Client: My target is a contact-dependent growth inhibition system immunity protein from Providencia: MITFRKLLTNSISTTEKHISPLDDWFYRIIDIPISNLSIEDICRAIRQKLFLETILPNARNILKDDPLAGEFYDGELIAAIASLSSDNIEQNIEIINEIKAILTSLDISEQSKDLQQDILKIMSY

The starting design is a 65-residue minibinder: MKMKEVYIGIFPDGYIEFSFHIEIDEDVTRNEIRDELESLLEELSKRSDPNITIKFDARVYQPKQ

The predicted pose of the binder on its target:
């Protein structure tokens, strides 16, 4: 089972630990299989751009089952993906295109103003 | 607008972390708040020493009614 601890061990980059809310969160979830992470944990990992090559396929699978997936509100996962930068998108273009295809099934006019903006941003990737 | 959690950490190695948990009222949307926060952080990064690393995490939502 793939975990953040395994991904971190295989990384060539050095990570300094700080006693902070982000470090507290990361070490709370470091041994949880990524397939078992909560939707909010997946959203935070995306916002922090952590191991996107592994996280985005998991997010895609969640969106396939429920395009409006979210822990605190509908579309929370879409909102997290909308936070990606052009570099992140370019490095993950194949999975991003799969996500765009899933989102075409949504009736944008039925969604909140914020969600409409997020979907349109992703479609422009 | 209520700030449920605010953290600002400044570390000797030049790492600065902001963590926000914000509940919003109906006058401002989630995206407007997120965009304002990102804009402020971008401005701060432009004015900071190049050796400063700034990280930020914000959870912004409208509570269920």
């Amino acid at each position: 089972m793939i975990t953040f601890r395994k991904l971190l061990t295989n990384s060539i980059s050095t990570t300094e630990k700080h006693i902070s809310p982000l470090d507290d969160w990361f070490y709370r979830i470091i041994d949880i299989p990524i397939s078992n992470l909560s939707i909010e944990d997946i959203c935070r990992a995306i916002r922090q751009k952590l191991f996107l090559e592994t996280i985005l396929p998991n997010a895609r699978n969640i969106l396939k089952d429920d395009p409006l997936a979210g822990e605190f509100y509908d579309g929370e996962l879409i909102a997290a993906i909308a936070s990606l930068s052009s570099d992140n998108i370019e490095q993950n273009i194949e999975i991003i295109n799969e996500i765009k295809a899933i989102l075409t099934s949504l009736d944008i006019s039925e969604q909140s103003k914020d969600l409409q903006q997020d979907i349109l941003k992703i479609m422009s990737y | 607008m209520k700030m449920k959690e605010v953290y600002i950490g400044i570390f000797p190695d030049g790492y600065i972390e902001f963590s926000f948990h914000i509940e919003i009222d109906e006058d401002v949307t989630r995206n407007e708040i997120r965009d304002e926060l990102e804009s402020l952080l971008e401005e701060l990064s432009k004015r900071s020493d190049p050796n400063i690393t700034i990280k930020f995490d914000a959870r912004v939502y409208q509570p269920k009614q």

How does it sit on the target?

Consultant: The structures and binding effects here are all computed predictions, not measurements. The binder's first two strands and their connecting loop lie against target residues His18 to Leu22. Its third strand faces target Glu40, Arg44, Arg47 and Gln48, along with Phe72 and Tyr73. Binder Thr29, Arg30 and Asn31, where its helix begins, gather around target Asp114.

Client: Does the Y15A+F56Q variant retain less affinity than the starting design?

Consultant: Yes, it is predicted to retain far less. Binder Tyr15 rests against target His18, and binder Phe56 hydrogen-bonds through its backbone to target Gln48. With both rings removed, the variant has no reliable placement, and neither replacement can be blamed alone.

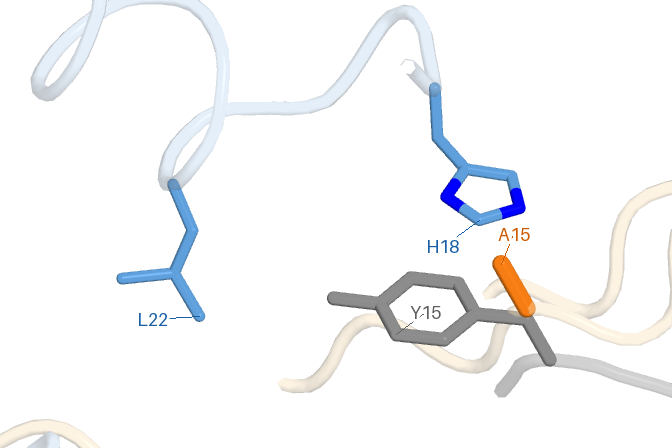
Y15A overlaid on the earlier pose near target His18 and Leu22, with the old side chain gray, the new one orange and target residues blue. Here and below, any dashes link polar atoms that lie close in one sampled model; a bond that most other predictions lack is treated as absent in the text.

Client: Can you tell me how binding shifts, if at all, with Y15K?

Consultant: Predicted binding shifts sharply downward. No dependable pose emerges, but a flexible, charged lysine is probably a poor substitute for a flat ring against target His18.

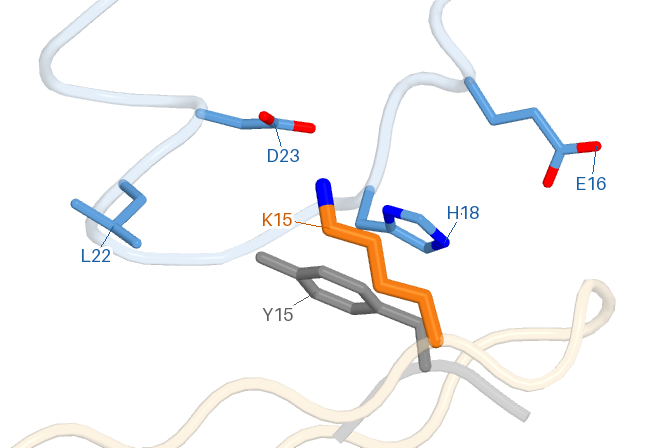
Y15K overlaid on the earlier pose near target Glu16, His18, Leu22 and Asp23.

Client: How would Y7L+D57Y change the interaction?

Consultant: It is expected to weaken it greatly. Binder Tyr7 hydrogen-bonds to the backbone of target Ile19 and touches Ser20 and Pro21, while binder Asp57 forms salt bridges with target Arg44 and Arg47. The variant cannot be placed with confidence. Losing the negative charge is a plausible cause, though the smaller leucine may contribute.

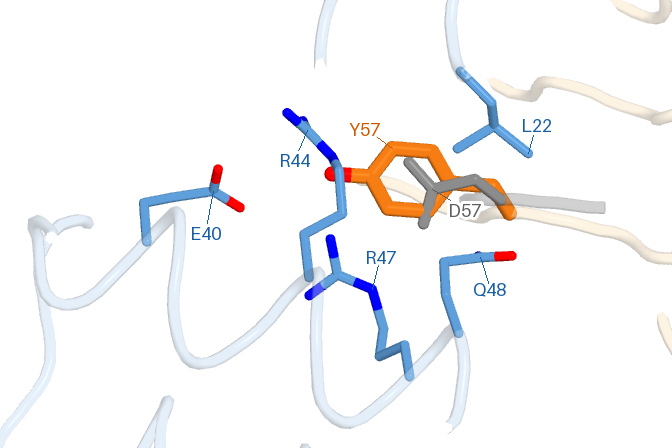
D57Y overlaid on the earlier pose near target Arg44, Arg47 and Gln48.

Client: Categorise R59I: affinity-enhancing, affinity-reducing or affinity-neutral.

Consultant: Affinity-enhancing in the prediction, so it becomes the best design so far. On the third strand, binder Arg59 pairs with target Glu40 but also sits near the positive Arg44. Isoleucine gives up the salt bridge and keeps the contact with target Phe72, which binder His21 now touches too. Relief from repulsion may outweigh the lost pairing.

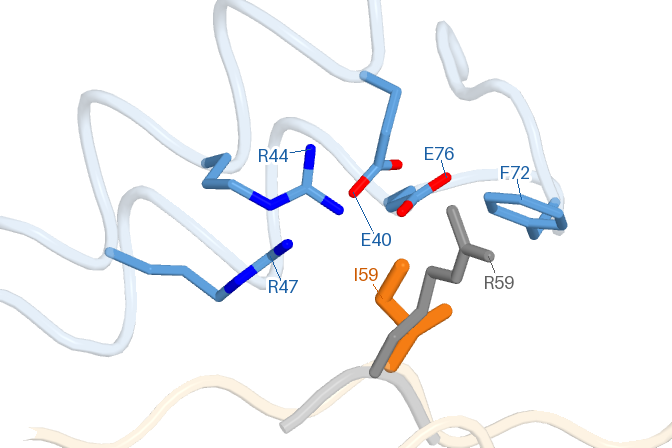
R59I beside target Glu40, Arg44, Arg47 and Phe72.

Client: With R59I carried forward, does the D13A variant retain less affinity?

Consultant: Yes, far less is predicted. Binder Asp13, in the loop between the first two strands, touches and hydrogen-bonds to target His18. Alanine's side chain cannot make that bond, which may be why no trustworthy pose remains.

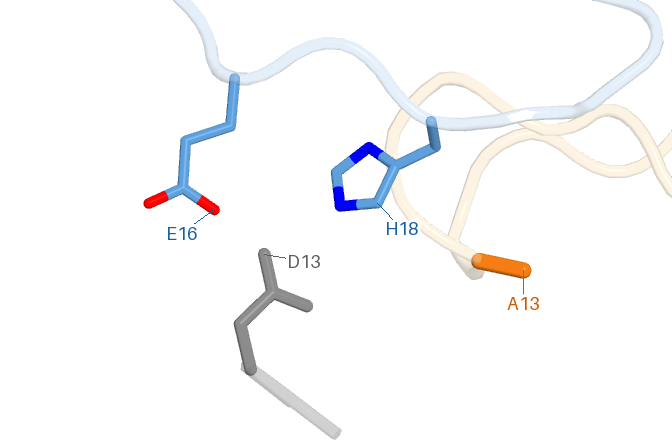
D13A overlaid on the earlier pose near target Glu16 and His18.

Client: How does binding shift, if at all, with D57P+V60P?

Consultant: Computed binding shifts far downward. Binder Asp57 loses the charge that pairs with the target's arginines, whereas binder Val60 only grazes target Tyr73 to begin with. Prolines lack a backbone amide hydrogen and could distort the third strand, but the pose is too uncertain to tell.

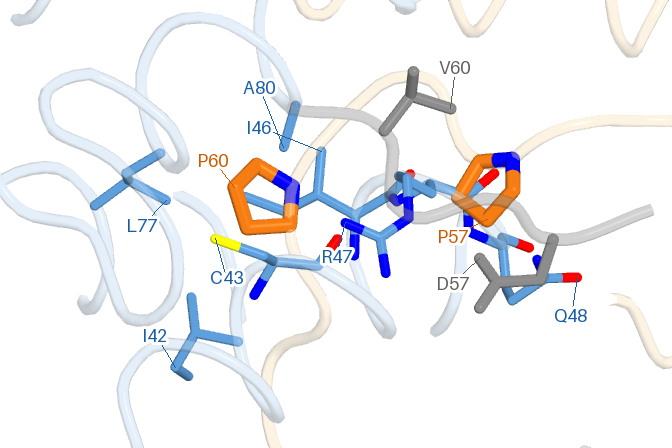
D57P+V60P overlaid on the earlier pose near target Ile46, Arg47, Gln48 and Leu77.

Client: How would T29S change the interaction?

Consultant: It is predicted to strengthen it, and joins R59I in the best design so far. In the loop before the binder's helix, serine keeps threonine's hydrogen bond to target Asp114 without packing against it. Binder Arg30 loses a salt bridge to target Asp118, and binder Asn31 a hydrogen bond to Asp114, so the contacts do not explain the gain.

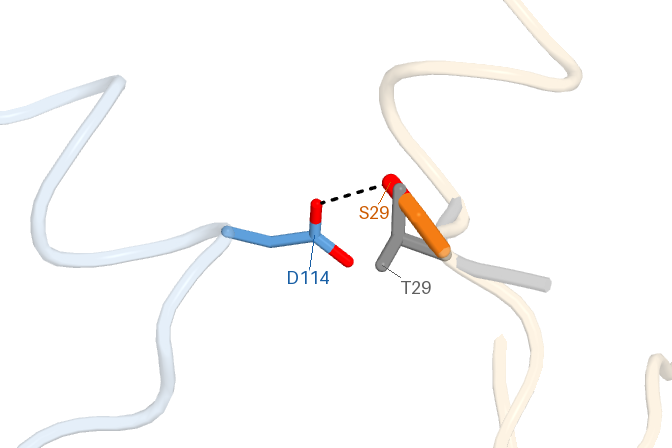
T29S beside target Asp114.

Client: Is N31E affinity-enhancing, affinity-reducing or affinity-neutral?

Consultant: Affinity-reducing, as modelled. Binder Asn31 hydrogen-bonds to target Asp114, Gln117 and Asp118. Glutamate touches both aspartates but makes none of those bonds, and its charge probably repels Asp118.

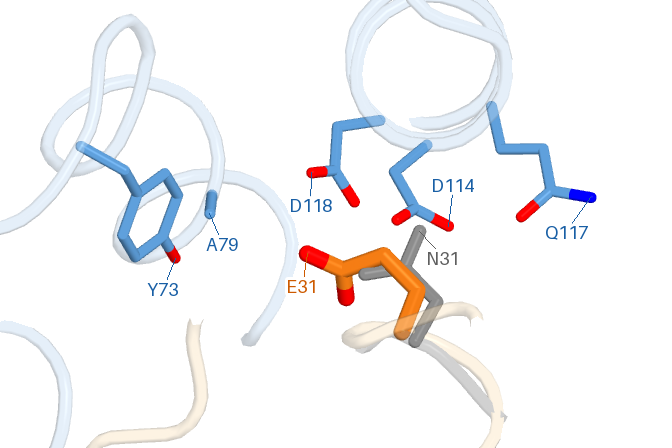
N31E beside target Asp114, Gln117 and Asp118.

Client: Does N31T retain less affinity than the best design so far?

Consultant: No, it is predicted to retain about the same, so binder Asn31 stays. Threonine hydrogen-bonds to target Asp114 and Gln117, suggesting that another small, neutral, polar residue can serve. Binder Arg30 switches its salt bridge from target Asp114 to Asp118, and binder Gln62 gains a hydrogen bond to Asp114.

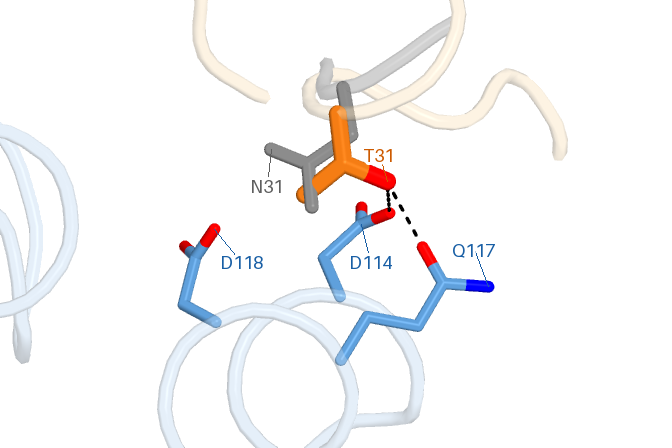
N31T beside target Asp114, Gln117 and Asp118.

Client: Can you tell me whether binding shifts with F56Y+A58V?

Consultant: Predicted binding shifts upward, and both replacements enter the best design so far. Their own contacts are unchanged: binder Tyr56 keeps the backbone hydrogen bond to target Gln48, and binder Val58, like alanine, only brushes target Arg47. Elsewhere, binder Ile59 now meets Arg47, and binder Arg34 no longer sits near that like charge. Binder His21 loses its contact with target Phe72, and binder Arg30 its salt bridge to target Asp114. The third strand may settle better, but neither replacement can take the credit alone.

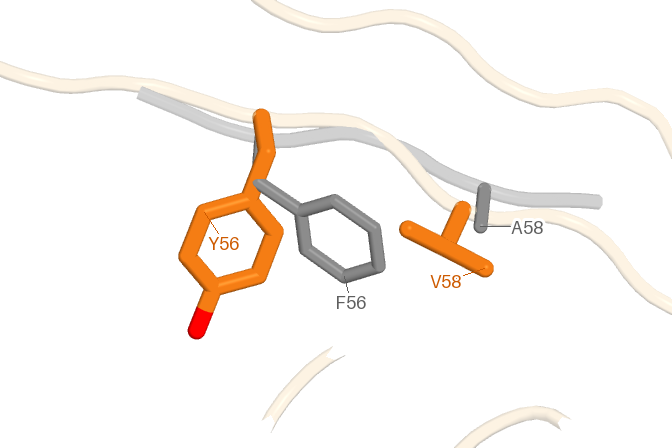
F56Y+A58V, with no target residue close enough to be drawn.

Client: How would S29T+N31Q change the interaction?

Consultant: It would weaken it greatly, according to the prediction. Binder residue 29 loses its hydrogen bond to target Asp114, and the longer Gln31 bonds to target Asp114 and Asp118 but no longer Gln117. Binder Ile59 also leaves target Arg47. New salt bridges from binder Arg30 to both aspartates apparently cannot compensate.

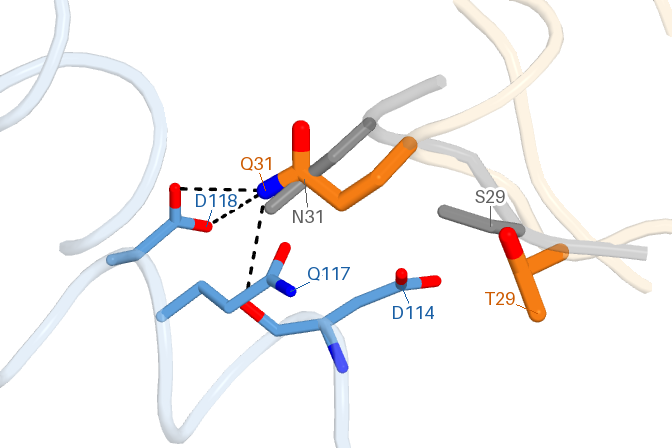
S29T+N31Q beside target Asp114, Gln117 and Asp118.

Client: How would you categorise the effect of D57N on affinity?

Consultant: As affinity-reducing, by prediction. Asparagine still touches target Arg44 and hydrogen-bonds to Arg47, but the salt bridges to both are gone. Since its shape is so close to aspartate's, the charge itself seems to matter.

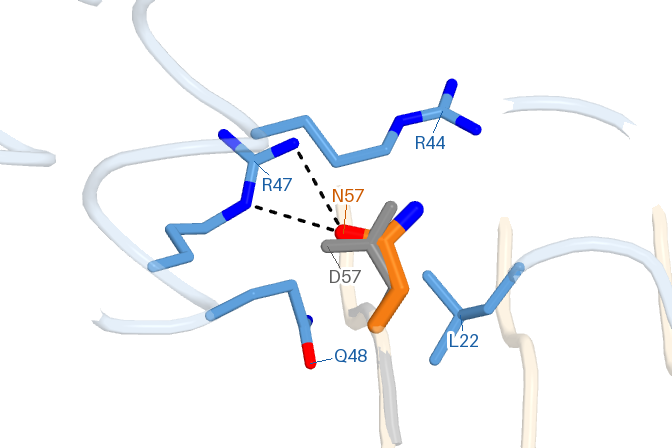
D57N beside target Leu22, Arg44, Arg47 and Gln48.

Client: Does the E17T+D57F variant retain less affinity?

Consultant: Yes, it is expected to retain far less. Binder Glu17, on the second strand, hydrogen-bonds to target Ser20 and the backbone of Leu22. Threonine may be too short for that, and phenylalanine cannot replace binder Asp57's salt bridges. The variant has no convincing pose, and the two effects cannot be separated.

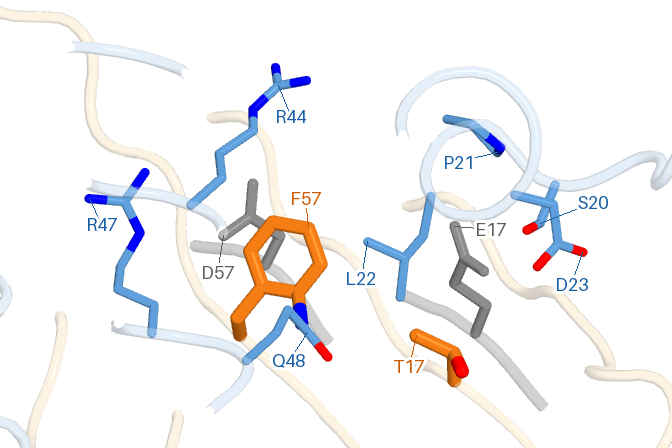
E17T+D57F with target Ser20, Leu22, Arg44 and Arg47.

Client: How does binding shift, if at all, with Y7F?

Consultant: Predicted binding hardly shifts, and binder Tyr7 stays. On the first strand, phenylalanine loses the hydrogen bond to target Ile19's backbone but still lies against Ser20 and Pro21. Binder Asp57 gains contact with target Leu22, while binder Phe11 loses contact with Ser20. The hydroxyl appears dispensable.

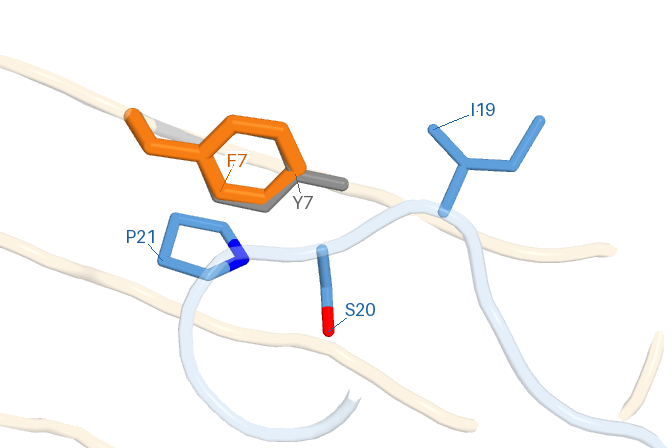
Y7F beside target Ile19, Ser20 and Pro21.

Client: What would R30E do to the interaction?

Consultant: It would severely weaken the modelled interaction. Binder Arg30 lies against target Tyr73 and Asp114. Glutamate keeps the backbone hydrogen bond to Asp114 but loses that packing and puts a negative charge beside the aspartate, which probably repels it.

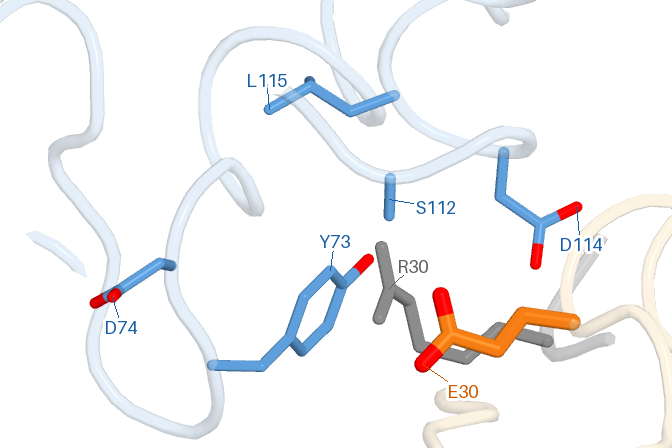
R30E beside target Tyr73, Asp74 and Asp114.

Client: Categorise E17I: does it enhance affinity, reduce it or leave it alone?

Consultant: It strongly reduces predicted affinity. Isoleucine touches target His18, Ser20 and Leu22, but cannot make glutamate's hydrogen bonds to Ser20 and the Leu22 backbone. Binder Phe11 also loses contact with Ser20. Nonpolar contact seems a poor exchange for satisfying those polar groups.

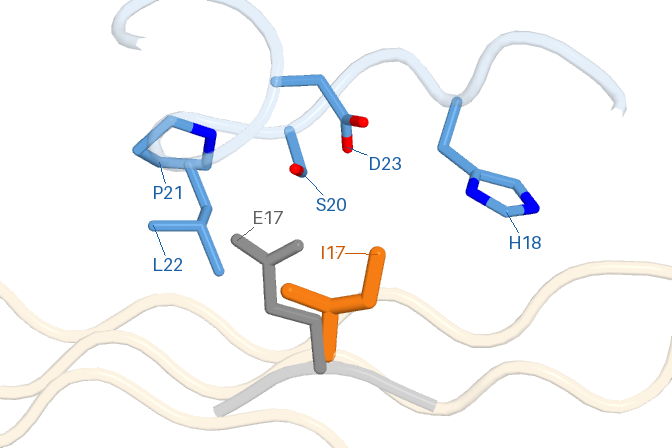
E17I beside target His18, Ser20 and Leu22.

Client: Does F11Y+Y61L retain less affinity than the best design so far?

Consultant: Yes, its computed affinity is far lower. Binder Phe11, on the first strand, covers target His18, Ile19 and Ser20. Tyrosine packs only against His18, though it adds a hydrogen bond to Ile19's backbone. On the third strand, binder Leu61 touches target Phe72 as Tyr61 does, but binder Ile59 loses target Arg47. Poorer packing at either site could be responsible.

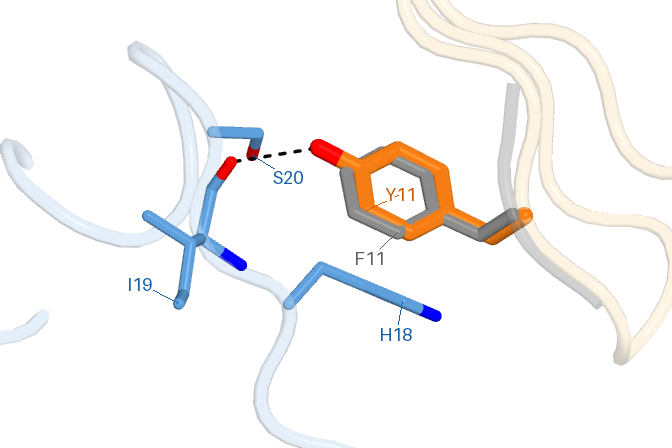
F11Y beside target His18, Ile19 and Ser20.

Client: Which way, if any, does binding shift with D13Q?

Consultant: Steeply downward, in the prediction. Glutamine can form hydrogen bonds, yet the variant finds no reliable pose. Since alanine also fares badly, the contact with target His18 may depend on aspartate's short reach, its charge or both.

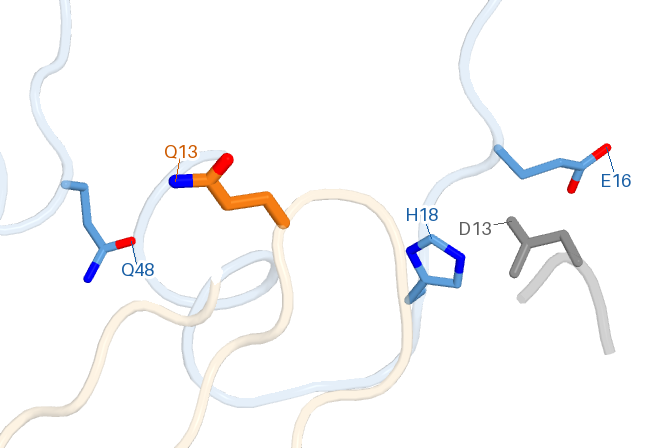
D13Q overlaid on the earlier pose near target Glu16, His18 and Gln48.

Client: How would S19W change the interaction?

Consultant: It likely wouldn't change its predicted strength, so binder Ser19 stays. On the second strand, serine touches target Pro21, while tryptophan also reaches Leu22 and Arg44. There seems to be room for bulk, but the extra contact brings no clear benefit.

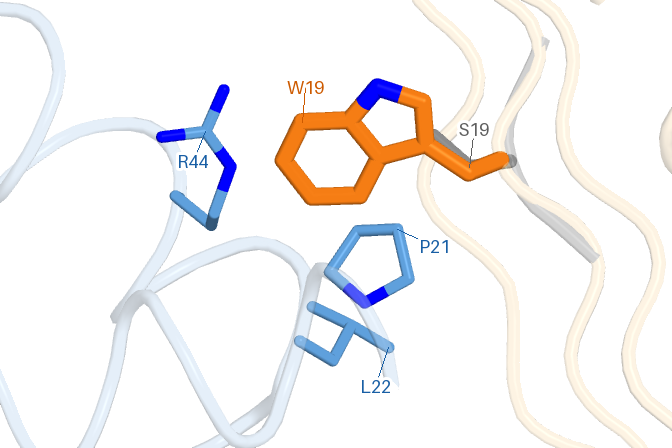
S19W beside target Pro21, Leu22 and Arg44.

Client: Which design is best overall?

Consultant: The one carrying T29S+F56Y+A58V+R59I, which has a confidently modelled interface and is predicted to bind far better than the start: MKMKEVYIGIFPDGYIEFSFHIEIDEDVSRNEIRDELESLLEELSKRSDPNITIKYDVIVYQPKQ

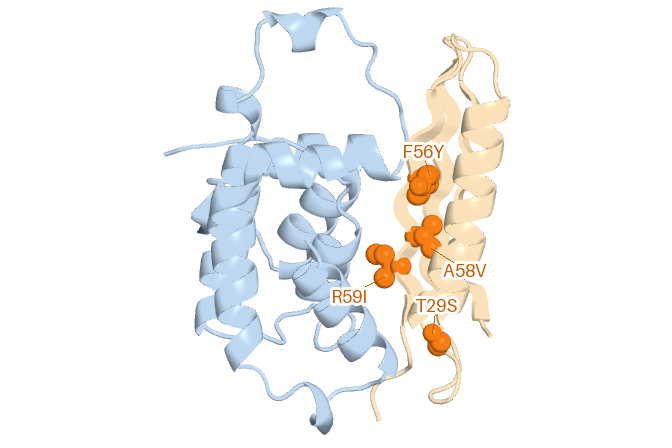
The whole final complex, with the target pale blue, the binder pale orange and the side chains that differ from the start as orange spheres.

Client: What does this target want from a binder?

Consultant: Along target His18 to Leu22, the predictions favor binder Asp13 and Glu17 for hydrogen bonding, with aromatic rings around them. Binder position 7 takes tyrosine or phenylalanine, and position 15 prefers tyrosine to lysine. Position 19 accepts serine or tryptophan.

On the binder's third strand, they favor a negative Asp57 facing target Arg44 and Arg47, and a nonpolar Ile59 against target Arg47 and Phe72. Binder Tyr56 and Val58 help as a pair. Binder Phe11 and Tyr61 are worth keeping, though their evidence is also joint. Around target Asp114, the preference is for a small hydroxyl-bearing serine at binder position 29, arginine at 30, and asparagine or threonine at 31.

The predictions argue against acidic residues at binder positions 30 and 31, against removing the acids at 13, 17 and 57, and probably against prolines in the third strand. Added contact alone does not ensure better predicted binding, especially when it displaces a well-matched charge or hydrogen bond.